# Fitting an antibody Fv to a charged, helical site on a Fusarium protein

A surface rich in arginine, glutamate and glutamine poses an awkward chemical problem. Its side chains are flexible and well solvated, so a binder has to replace the water it strips from their tips while finding enough nonpolar surface to pack against. That was the problem here, on a largely helical site flanked by loops in a Zn(2)-C6 fungal-type domain-containing protein from Fusarium oxysporum.

Target sequence: MATYQGCWSCRVRRMTCDRRRPVCGICDTLHITCHTGSRRPPWLDGGAQQARVAATLKEEVRQAAAHRRQRAHILYPEERSSPNASHNDDD

Starting Fv: VH: QVKLVESGGGVVQPGRSLRLSCEASGFTFSDYFMHWVRQAPGKGLEWVAVIFSSGSIKYYADSVKGRFTISRDNSKNTVFMQMDSLRAEDTAVYYCHRTLILQNYLYSYWGQGTLVTVSS VL: DIQMTQSPSTLSASVGDRVTITCRASQFIENNLAWYQQKPGKAPKLLIYKASNLQSGVPSRFSGSGSETHFTLTISSLQPDDVATYYCQEYLPATLTFGQGTKVEIK

Structure prediction before any mutation:
Amino acid sequence: MATYQGCWSCRVRRMTCDRRRPVCGICDTLHITCHTGSRRPPWLDGGAQQARVAATLKEEVRQAAAHRRQRAHILYPEERSSPNASHNDDD
Amino acid sequence: QVKLVESGGGVVQPGRSLRLSCEASGFTFSDYFMHWVRQAPGKGLEWVAVIFSSGSIKYYADSVKGRFTISRDNSKNTVFMQMDSLRAEDTAVYYCHRTLILQNYLYSYWGQGTLVTVSS
Amino acid sequence: DIQMTQSPSTLSASVGDRVTITCRASQFIENNLAWYQQKPGKAPKLLIYKASNLQSGVPSRFSGSGSETHFTLTISSLQPDDVATYYCQEYLPATLTFGQGTKVEIK
């Protein structure tokens, strides 16, 4: 059984996780995917899948920062319920 | 307004090549990864490829690996797909697709699509 | 590679019926699953993300549940406007994989 208790996003990013659920504080602050679960994910393989997840998390950090700059918004943790400017309501 | 406009589709014979383009506007293109997704007539959606913001990291569906090449020119806000060794099963509408993943949101933008027909 | 299997392929129901569509992933994808609605001639429309989060502007009769490998989309009371094809889609790794789609019709 794995002894790791943080989220898998922090593990692959080599960050100390604060273990907050359902989203850890690190992932919440960065607005990135918090990979959680009691089961070790199959993508944590030390190989190609893990590399893709790690690279995707880096891109998510970049995209979240760009989205905030473009919308000139300061996001608080509870604001996720009101994403009125940026969702895919085209036209 | 986020806008994605695909071009470069057409009718070609099997074994030939096409190059698709997608011009983007309304967002800081250089900060986003971009996807191609296709849909054969009367069939479901199939993811084809992704390119990361710098252009150095790319992934492909197995069905196109080795034949298709995704690329981007951030100075022109354009993503491309070079399609070589085309087969009849590549016949589809090809969509340029931007996905923004925020922790509690997924934003999904699609172009209008460009039709590629591969037939004898 | 992740495979997404949707069931059923076609579903026929009456207005007001509860409709359930299932999606199974070939490996654990946590809750990184989206549901899309697509009407003929249109680009897909996002309904649900993170398995259960309703996208803004989507009617509350739509709901999603599940985690890890087994997911459901539920329409609590089918309406004529819900006639469409529905796709599940994983977004765990950098790649995306769609289910084959479920066409929903009214009897």

All structures and outcomes here were computed, and none has experimental support. Binder residues carry H: or L: for the heavy or light chain and are numbered sequentially along each chain, without an antibody numbering scheme. Residues without a prefix belong to the target, so H31 is a target histidine.

In the starting model, CDR-H1 and CDR-H2 covered much of the helical stretch from R52 to Q70. CDR-H3 lay across E60, Q63, A64 and H67 and reached the loop residue H31. The light chain met the loop around H35 and W43, along with Q49, R52 and T56. Each mutant was compared with the parent sequence, the best design up to that point, and its replacements were kept only if it ranked better.

## H:Y107M

Computed binding went down with H:Y107M, in CDR-H3. The tyrosine had only grazed H67, and methionine made no stable target contact. So faint a contact hardly explains the result; the ring may have helped support the loop in a way that a flexible thioether could not.

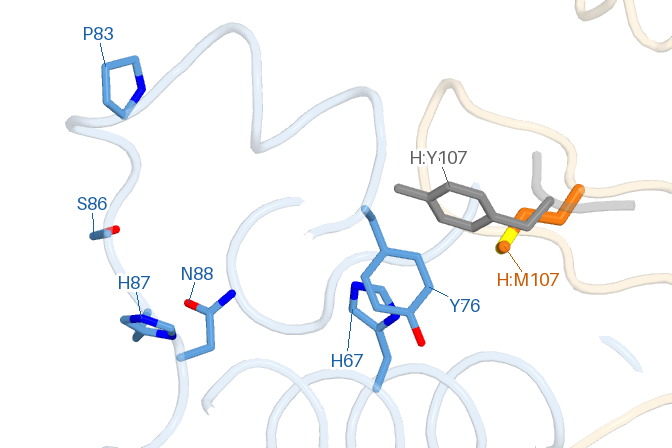
H:Y107M near target H67 and Y76, with the old side chain in gray, the new one in orange and target residues in blue. Dashes in these pictures mark polar contacts in a single prediction; some don't hold up in repeat predictions, and the text doesn't count them.

## H:L102F

H:L102F, also in CDR-H3, gave a better predicted binder and became the parent sequence. Leucine had packed against A64 and H67. Phenylalanine kept both and, with a shift in pose, added H31 and R68. A flat ring suits the small methyl of alanine, the faces of histidines and the aliphatic stem of arginine, and it probably helped by spanning the space between helix and loop.

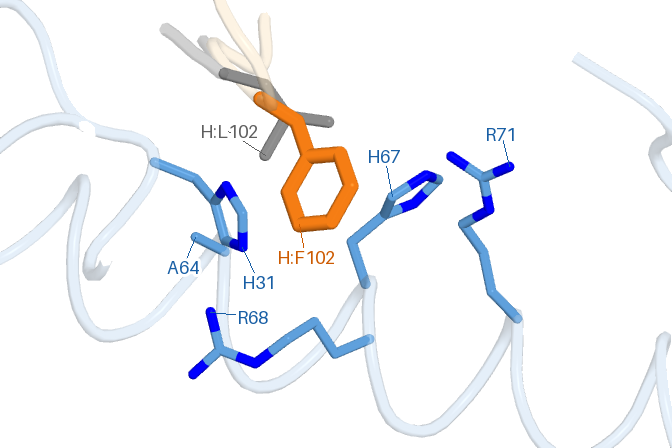
H:L102F with target H31, A64, H67, R68 and R71.

## H:F33H/F102Y

The double mutant H:F33H/F102Y ranked far worse. In the parent sequence, H:F33 of CDR-H1 packed on E59 and Q63 and hydrogen-bonded to Q63 through its backbone, while H:F102 lay among H31, A64, H67 and R68. The mutant could not be placed reliably on the target. Both replacements added polar atoms to packing rings, which can be costly if they go unpaired, but the blame could not be divided between them.

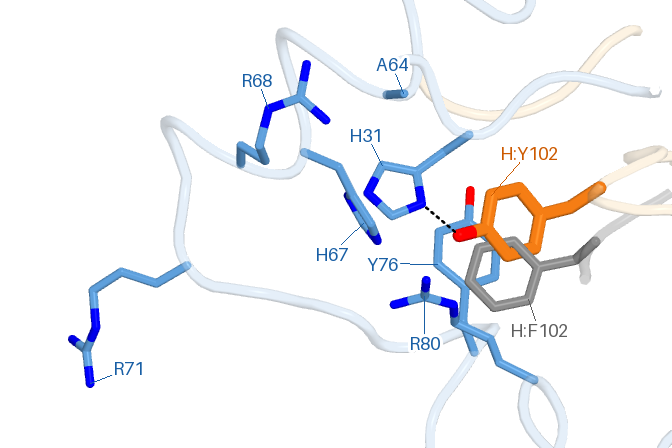
H:F102Y with target residues including H31, A64, H67 and R68.

## L:P93S

L:P93S, in CDR-L3, was predicted to be neutral and was not kept. Proline had rested on T56, whereas serine, in a shifted pose, lay against R52 and V53. H:D31 gained a backbone hydrogen bond to Q63, and CDR-H3 picked up I32 and T33. Against that, H:D31 lost A66 and its salt bridge to R69, and H:Y32 left Q63. The gains and losses apparently cancelled.

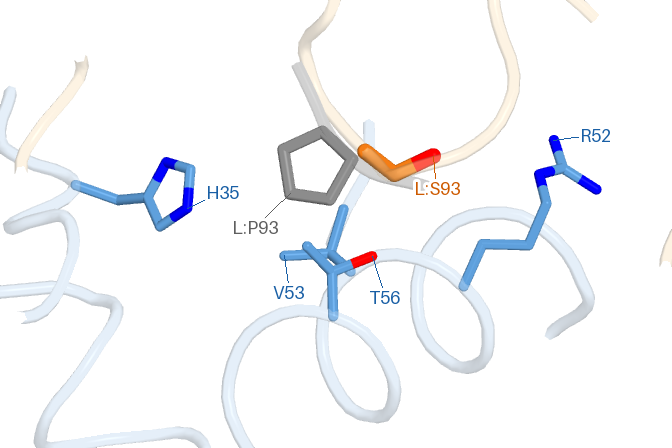
L:P93S with target H35, R52, V53 and T56.

## H:L100V

Shortening a CDR-H3 side chain with H:L100V was expected to hurt. Leucine had packed on Q63 and H67, which lie about a helical turn apart. Valine, one carbon smaller, only brushed Q63 and no longer reached H67, so the likeliest cause was a side chain too short to span the pair.

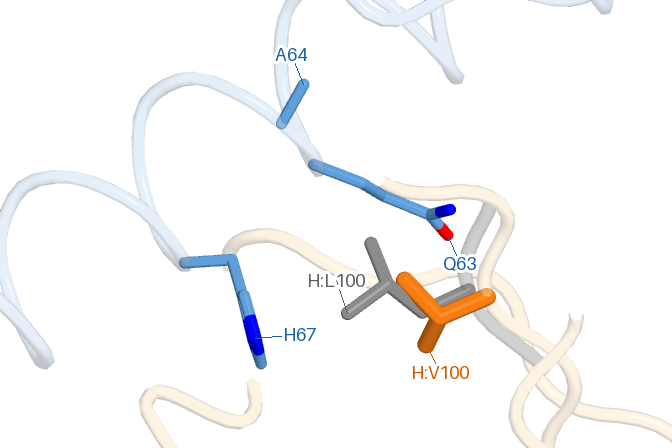
H:L100V with target Q63, A64 and H67.

## L:A94Y

L:A94Y was predicted to be strongly deleterious. This CDR-L3 alanine had sat against R52, and with tyrosine there was no trustworthy model of the complex. Tyrosine often pairs well with arginine, but only given room, and a position snug enough for a methyl group to make contact may have had none to spare.

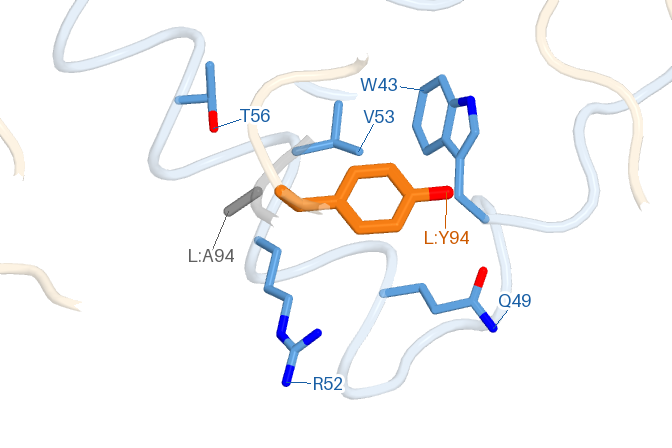
L:A94Y with target W43, Q49, R52, V53 and T56.

## H:F52W

Computed binding fell sharply with H:F52W, in CDR-H2. Tryptophan packed on A55, T56 and E59, just as phenylalanine had, but the pose moved. H:D31 lost A66 and the R69 salt bridge, and H:Y32 lost Q63, while hydrogen bonds formed to Q63 and H31. The same losses had been tolerated with L:P93S, so the contacts did not account for the size of the drop. The larger indole may simply have fitted this patch poorly.

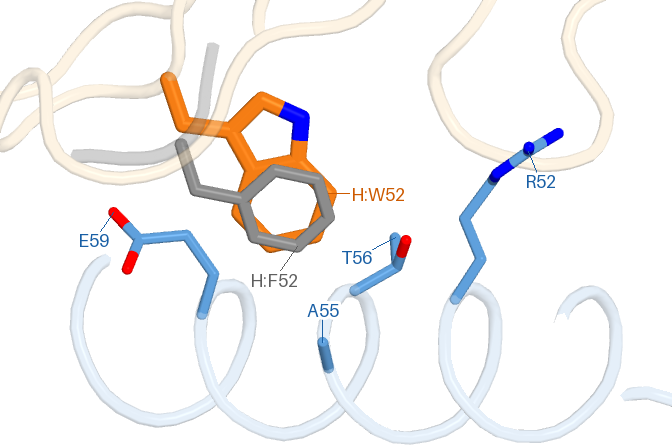
H:F52W with target R52, A55, T56 and E59.

## H:F52K/Q103L

H:F52K/Q103L was a much poorer predicted binder. It removed both the ring covering A55, T56 and E59 and the CDR-H3 glutamine lying against H31, and no dependable binding mode emerged. One replacement put a charge at a packing position and the other made a polar side chain greasy; this mutant alone could not separate their effects.

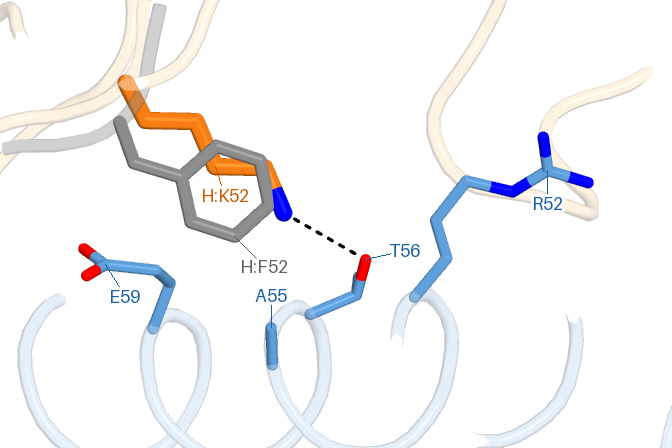
H:F52K with target R52, A55, T56 and E59.

## H:I101G

H:I101G, in CDR-H3, ranked far below the parent sequence. The isoleucine had made only glancing contacts, with H31, I32, T33, E60 and A64, yet the glycine mutant had no convincing position on the target. Those light touches may have added up to useful filling between loop and helix. Exchanging a β-branched residue for glycine could also have left CDR-H3 too flexible.

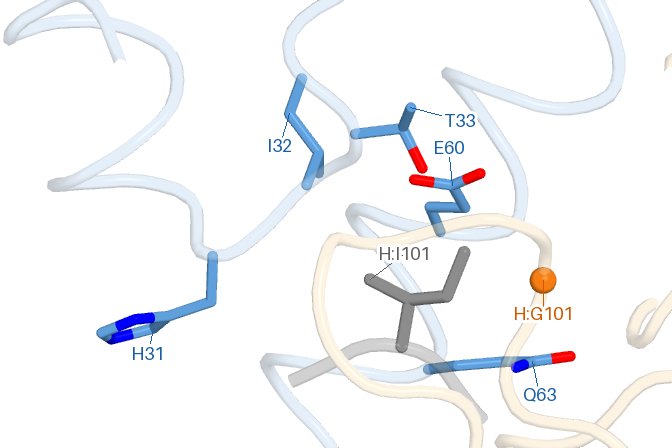
H:I101G, laid onto the pose of the parent sequence, with target H31, I32, T33, E60 and Q63.

## H:Y32F/Y59L

The pair H:Y32F/Y59L was expected to hurt badly. H:Y32 of CDR-H1 had packed on Q63 and H:Y59 of CDR-H2 on R52, and the mutant's placement was too uncertain to read new contacts. The first replacement removed only a hydroxyl, while the second took away an aromatic face beside an arginine. Either or both could have been responsible.

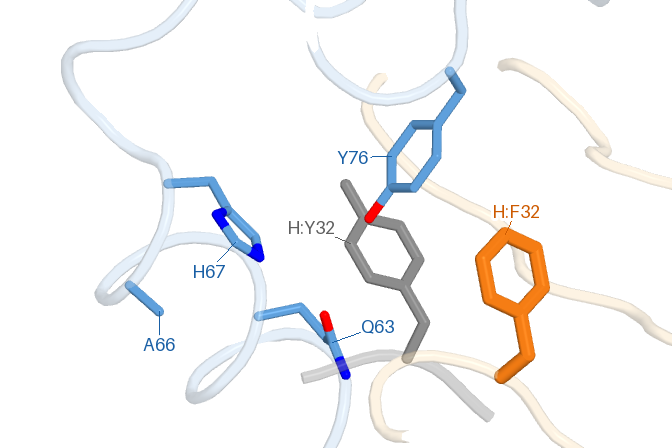
H:Y32F with target Q63, A66, H67 and Y76.

## H:F52K

On its own, H:F52K again sent computed binding far down. With the ring gone from A55, T56 and E59, the complex could not be modelled with confidence. Lysine might in principle have paired with E59, but offered no comparable flat surface. This replacement was enough to account for the earlier double mutant's result, leaving H:Q103L unjudged. Taken with the tryptophan, it suggested that the patch favored a ring of phenylalanine's size.

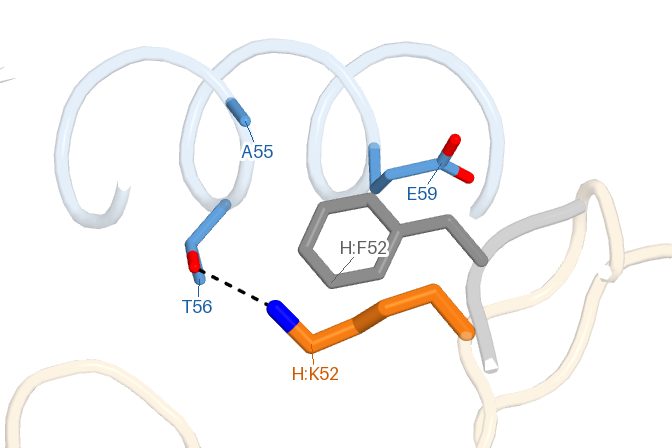
H:F52K with target A55, T56 and E59.

## L:T95D

L:T95D, in CDR-L3, was predicted to be beneficial and joined H:L102F in the parent sequence. Threonine had made only slight contact with R52, whereas aspartate formed a salt bridge to it. Giving the guanidinium a charged partner was the most direct explanation for the gain. CDR-H3 also adjusted: H:I101 settled against H31 and T33, and H:Q103 traded its packing on H31 for a backbone hydrogen bond.

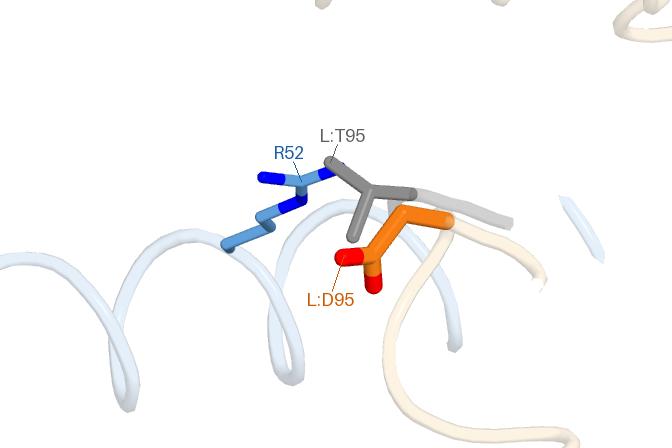
L:T95D with target R52.

## H:G26I/N104R

H:G26I/N104R ranked much worse. In CDR-H3, the arginine turned a hydrogen bond with D28 into a salt bridge. In CDR-H1, the glycine's backbone hydrogen bond to Q70 vanished, and isoleucine found no lasting contact. The pose shifted, bringing H:I101 onto E60 but off H31, and costing H:D31 its packing on R62 and H:F33 its backbone bond to Q63. Isoleucine may have been unable to adopt the glycine's backbone shape, though neither replacement was tested alone. Evidently a new salt bridge did not guarantee a better prediction.

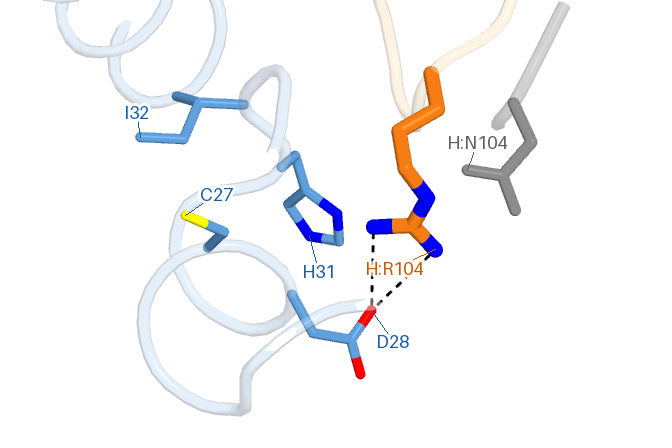
H:N104R, with the old binder laid onto the new pose, beside target C27, D28, H31 and I32.

## H:Q103G/L:P93S

Computed binding went up with H:Q103G/L:P93S, and both replacements were carried forward. Glycine held H31 through a hydrogen bond between the two backbones, which needs no side chain. Serine kept the contact that proline now made with R52 and added V53. New hydrogen bonds joined the H:F33 backbone to E59 and L:Q27 to Q49, while the H:T99 backbone lost Q63 and H:I101 moved from H31 and I32 toward E60.

The extra backbone freedom may have let the two loops settle more comfortably. L:P93S had been neutral in an earlier background and H:Q103G was never tried alone, so the credit belonged to the pair.

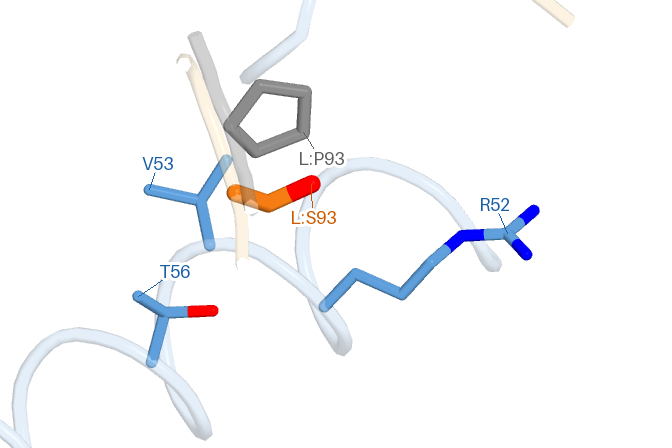
L:P93S with target R52, V53 and T56.

## L:A94K

L:A94K made a far poorer predicted binder. Lysine preserved the alanine's backbone hydrogen bond to T56, but it pressed against R52 and brought a positive charge close to that arginine. The H:F33 backbone bond to E59 was also lost. Repulsion probably contributed, but uncharged tyrosine had fared badly here too, so bulk was the more plausible common cause.

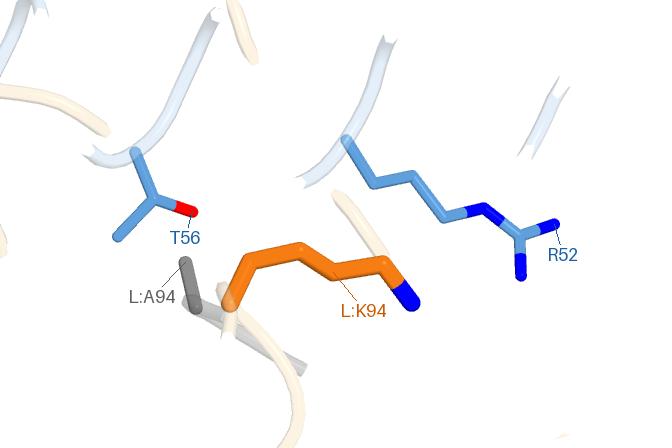
L:A94K with target R52 and T56.

## H:S30T

H:S30T, in CDR-H1, left computed binding about unchanged and was not kept. Serine and threonine both merely skimmed R62, as befitted a position at the rim. H:S53 gained a hydrogen bond to Q63, while H:D31 lost its packing on R62 and its salt bridges to R62 and R69. Those possibly solvent-exposed pairs may have contributed less than their charges suggested.

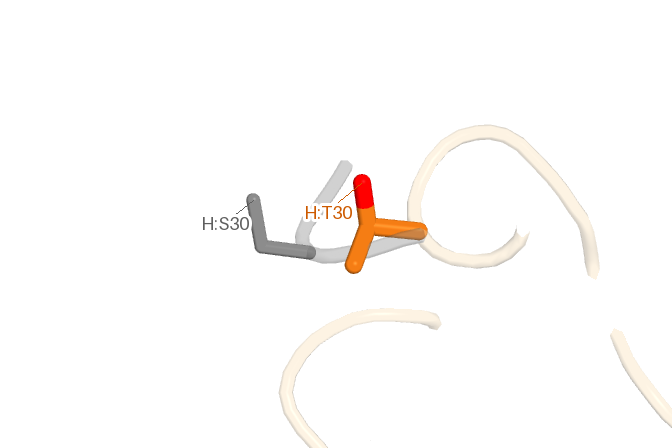
H:S30T, with no target residue close enough to be drawn.

## H:L100I

H:L100I ranked level with the parent sequence, so leucine stayed. Isoleucine touched Q63 and H67 more lightly but still reached both. Elsewhere, H:D31 lost packing on R62, H:F33 lost packing on Q63, and H:K65 came near the like charge of R52. Because isoleucine is β-branched too, valine's poorer prediction looked more like a matter of reach than of branching.

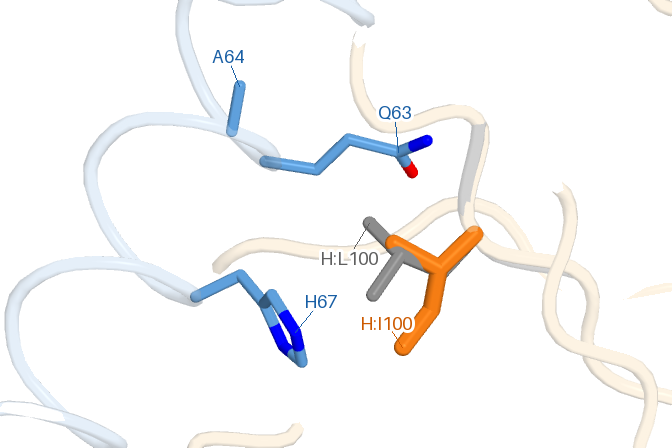
H:L100I with target Q63, A64 and H67.

## The final design: H:L102F/Q103G and L:P93S/T95D

The best design carried these four replacements. It ranked far better than the starting Fv, and its interface was modelled with confidence.

Final Fv: VH: QVKLVESGGGVVQPGRSLRLSCEASGFTFSDYFMHWVRQAPGKGLEWVAVIFSSGSIKYYADSVKGRFTISRDNSKNTVFMQMDSLRAEDTAVYYCHRTLIFGNYLYSYWGQGTLVTVSS VL: DIQMTQSPSTLSASVGDRVTITCRASQFIENNLAWYQQKPGKAPKLLIYKASNLQSGVPSRFSGSGSETHFTLTISSLQPDDVATYYCQEYLSADLTFGQGTKVEIK

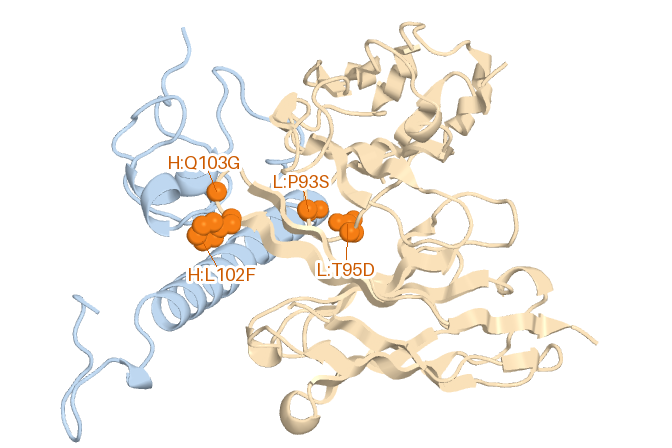
The final complex, with the target in pale blue, the binder in pale orange and side chains that differ from the start as orange spheres.

## What the predictions favored on this target

Along the helix, the predictions favored well-fitted nonpolar side chains. Phenylalanine suited H:52, over A55, T56 and E59, and also H:102, where in the final model it gathered H31, A64, H67, R68 and R71. H:100 needed the reach of leucine or isoleucine across Q63 and H67, and H:101 did far better as isoleucine than as glycine. H:Y107 was worth keeping despite its scant contact. So, provisionally, were H:G26, H:Y32, H:F33 and H:Y59, although they were changed only in double mutants.

Around R52, the favored arrangement was an aspartate at L:95 beside a small alanine at L:94. Serine at L:93 was favored together with glycine at H:103, whose backbone bonded to that of H31. Hydrogen bonds from H:S53 to E59 and R62, and from L:E30 to H35 and W43, also supported the modelled interface, but those positions were never varied.

The predictions argued against bulk at L:94, positive charge next to R52, tryptophan or lysine at H:52, and trimming H:100 or H:101. Salt bridges alone were an unreliable guide: the one to R52 accompanied a predicted gain, the one to D28 did not rescue its mutant, and those from H:D31 could be lost with little predicted change.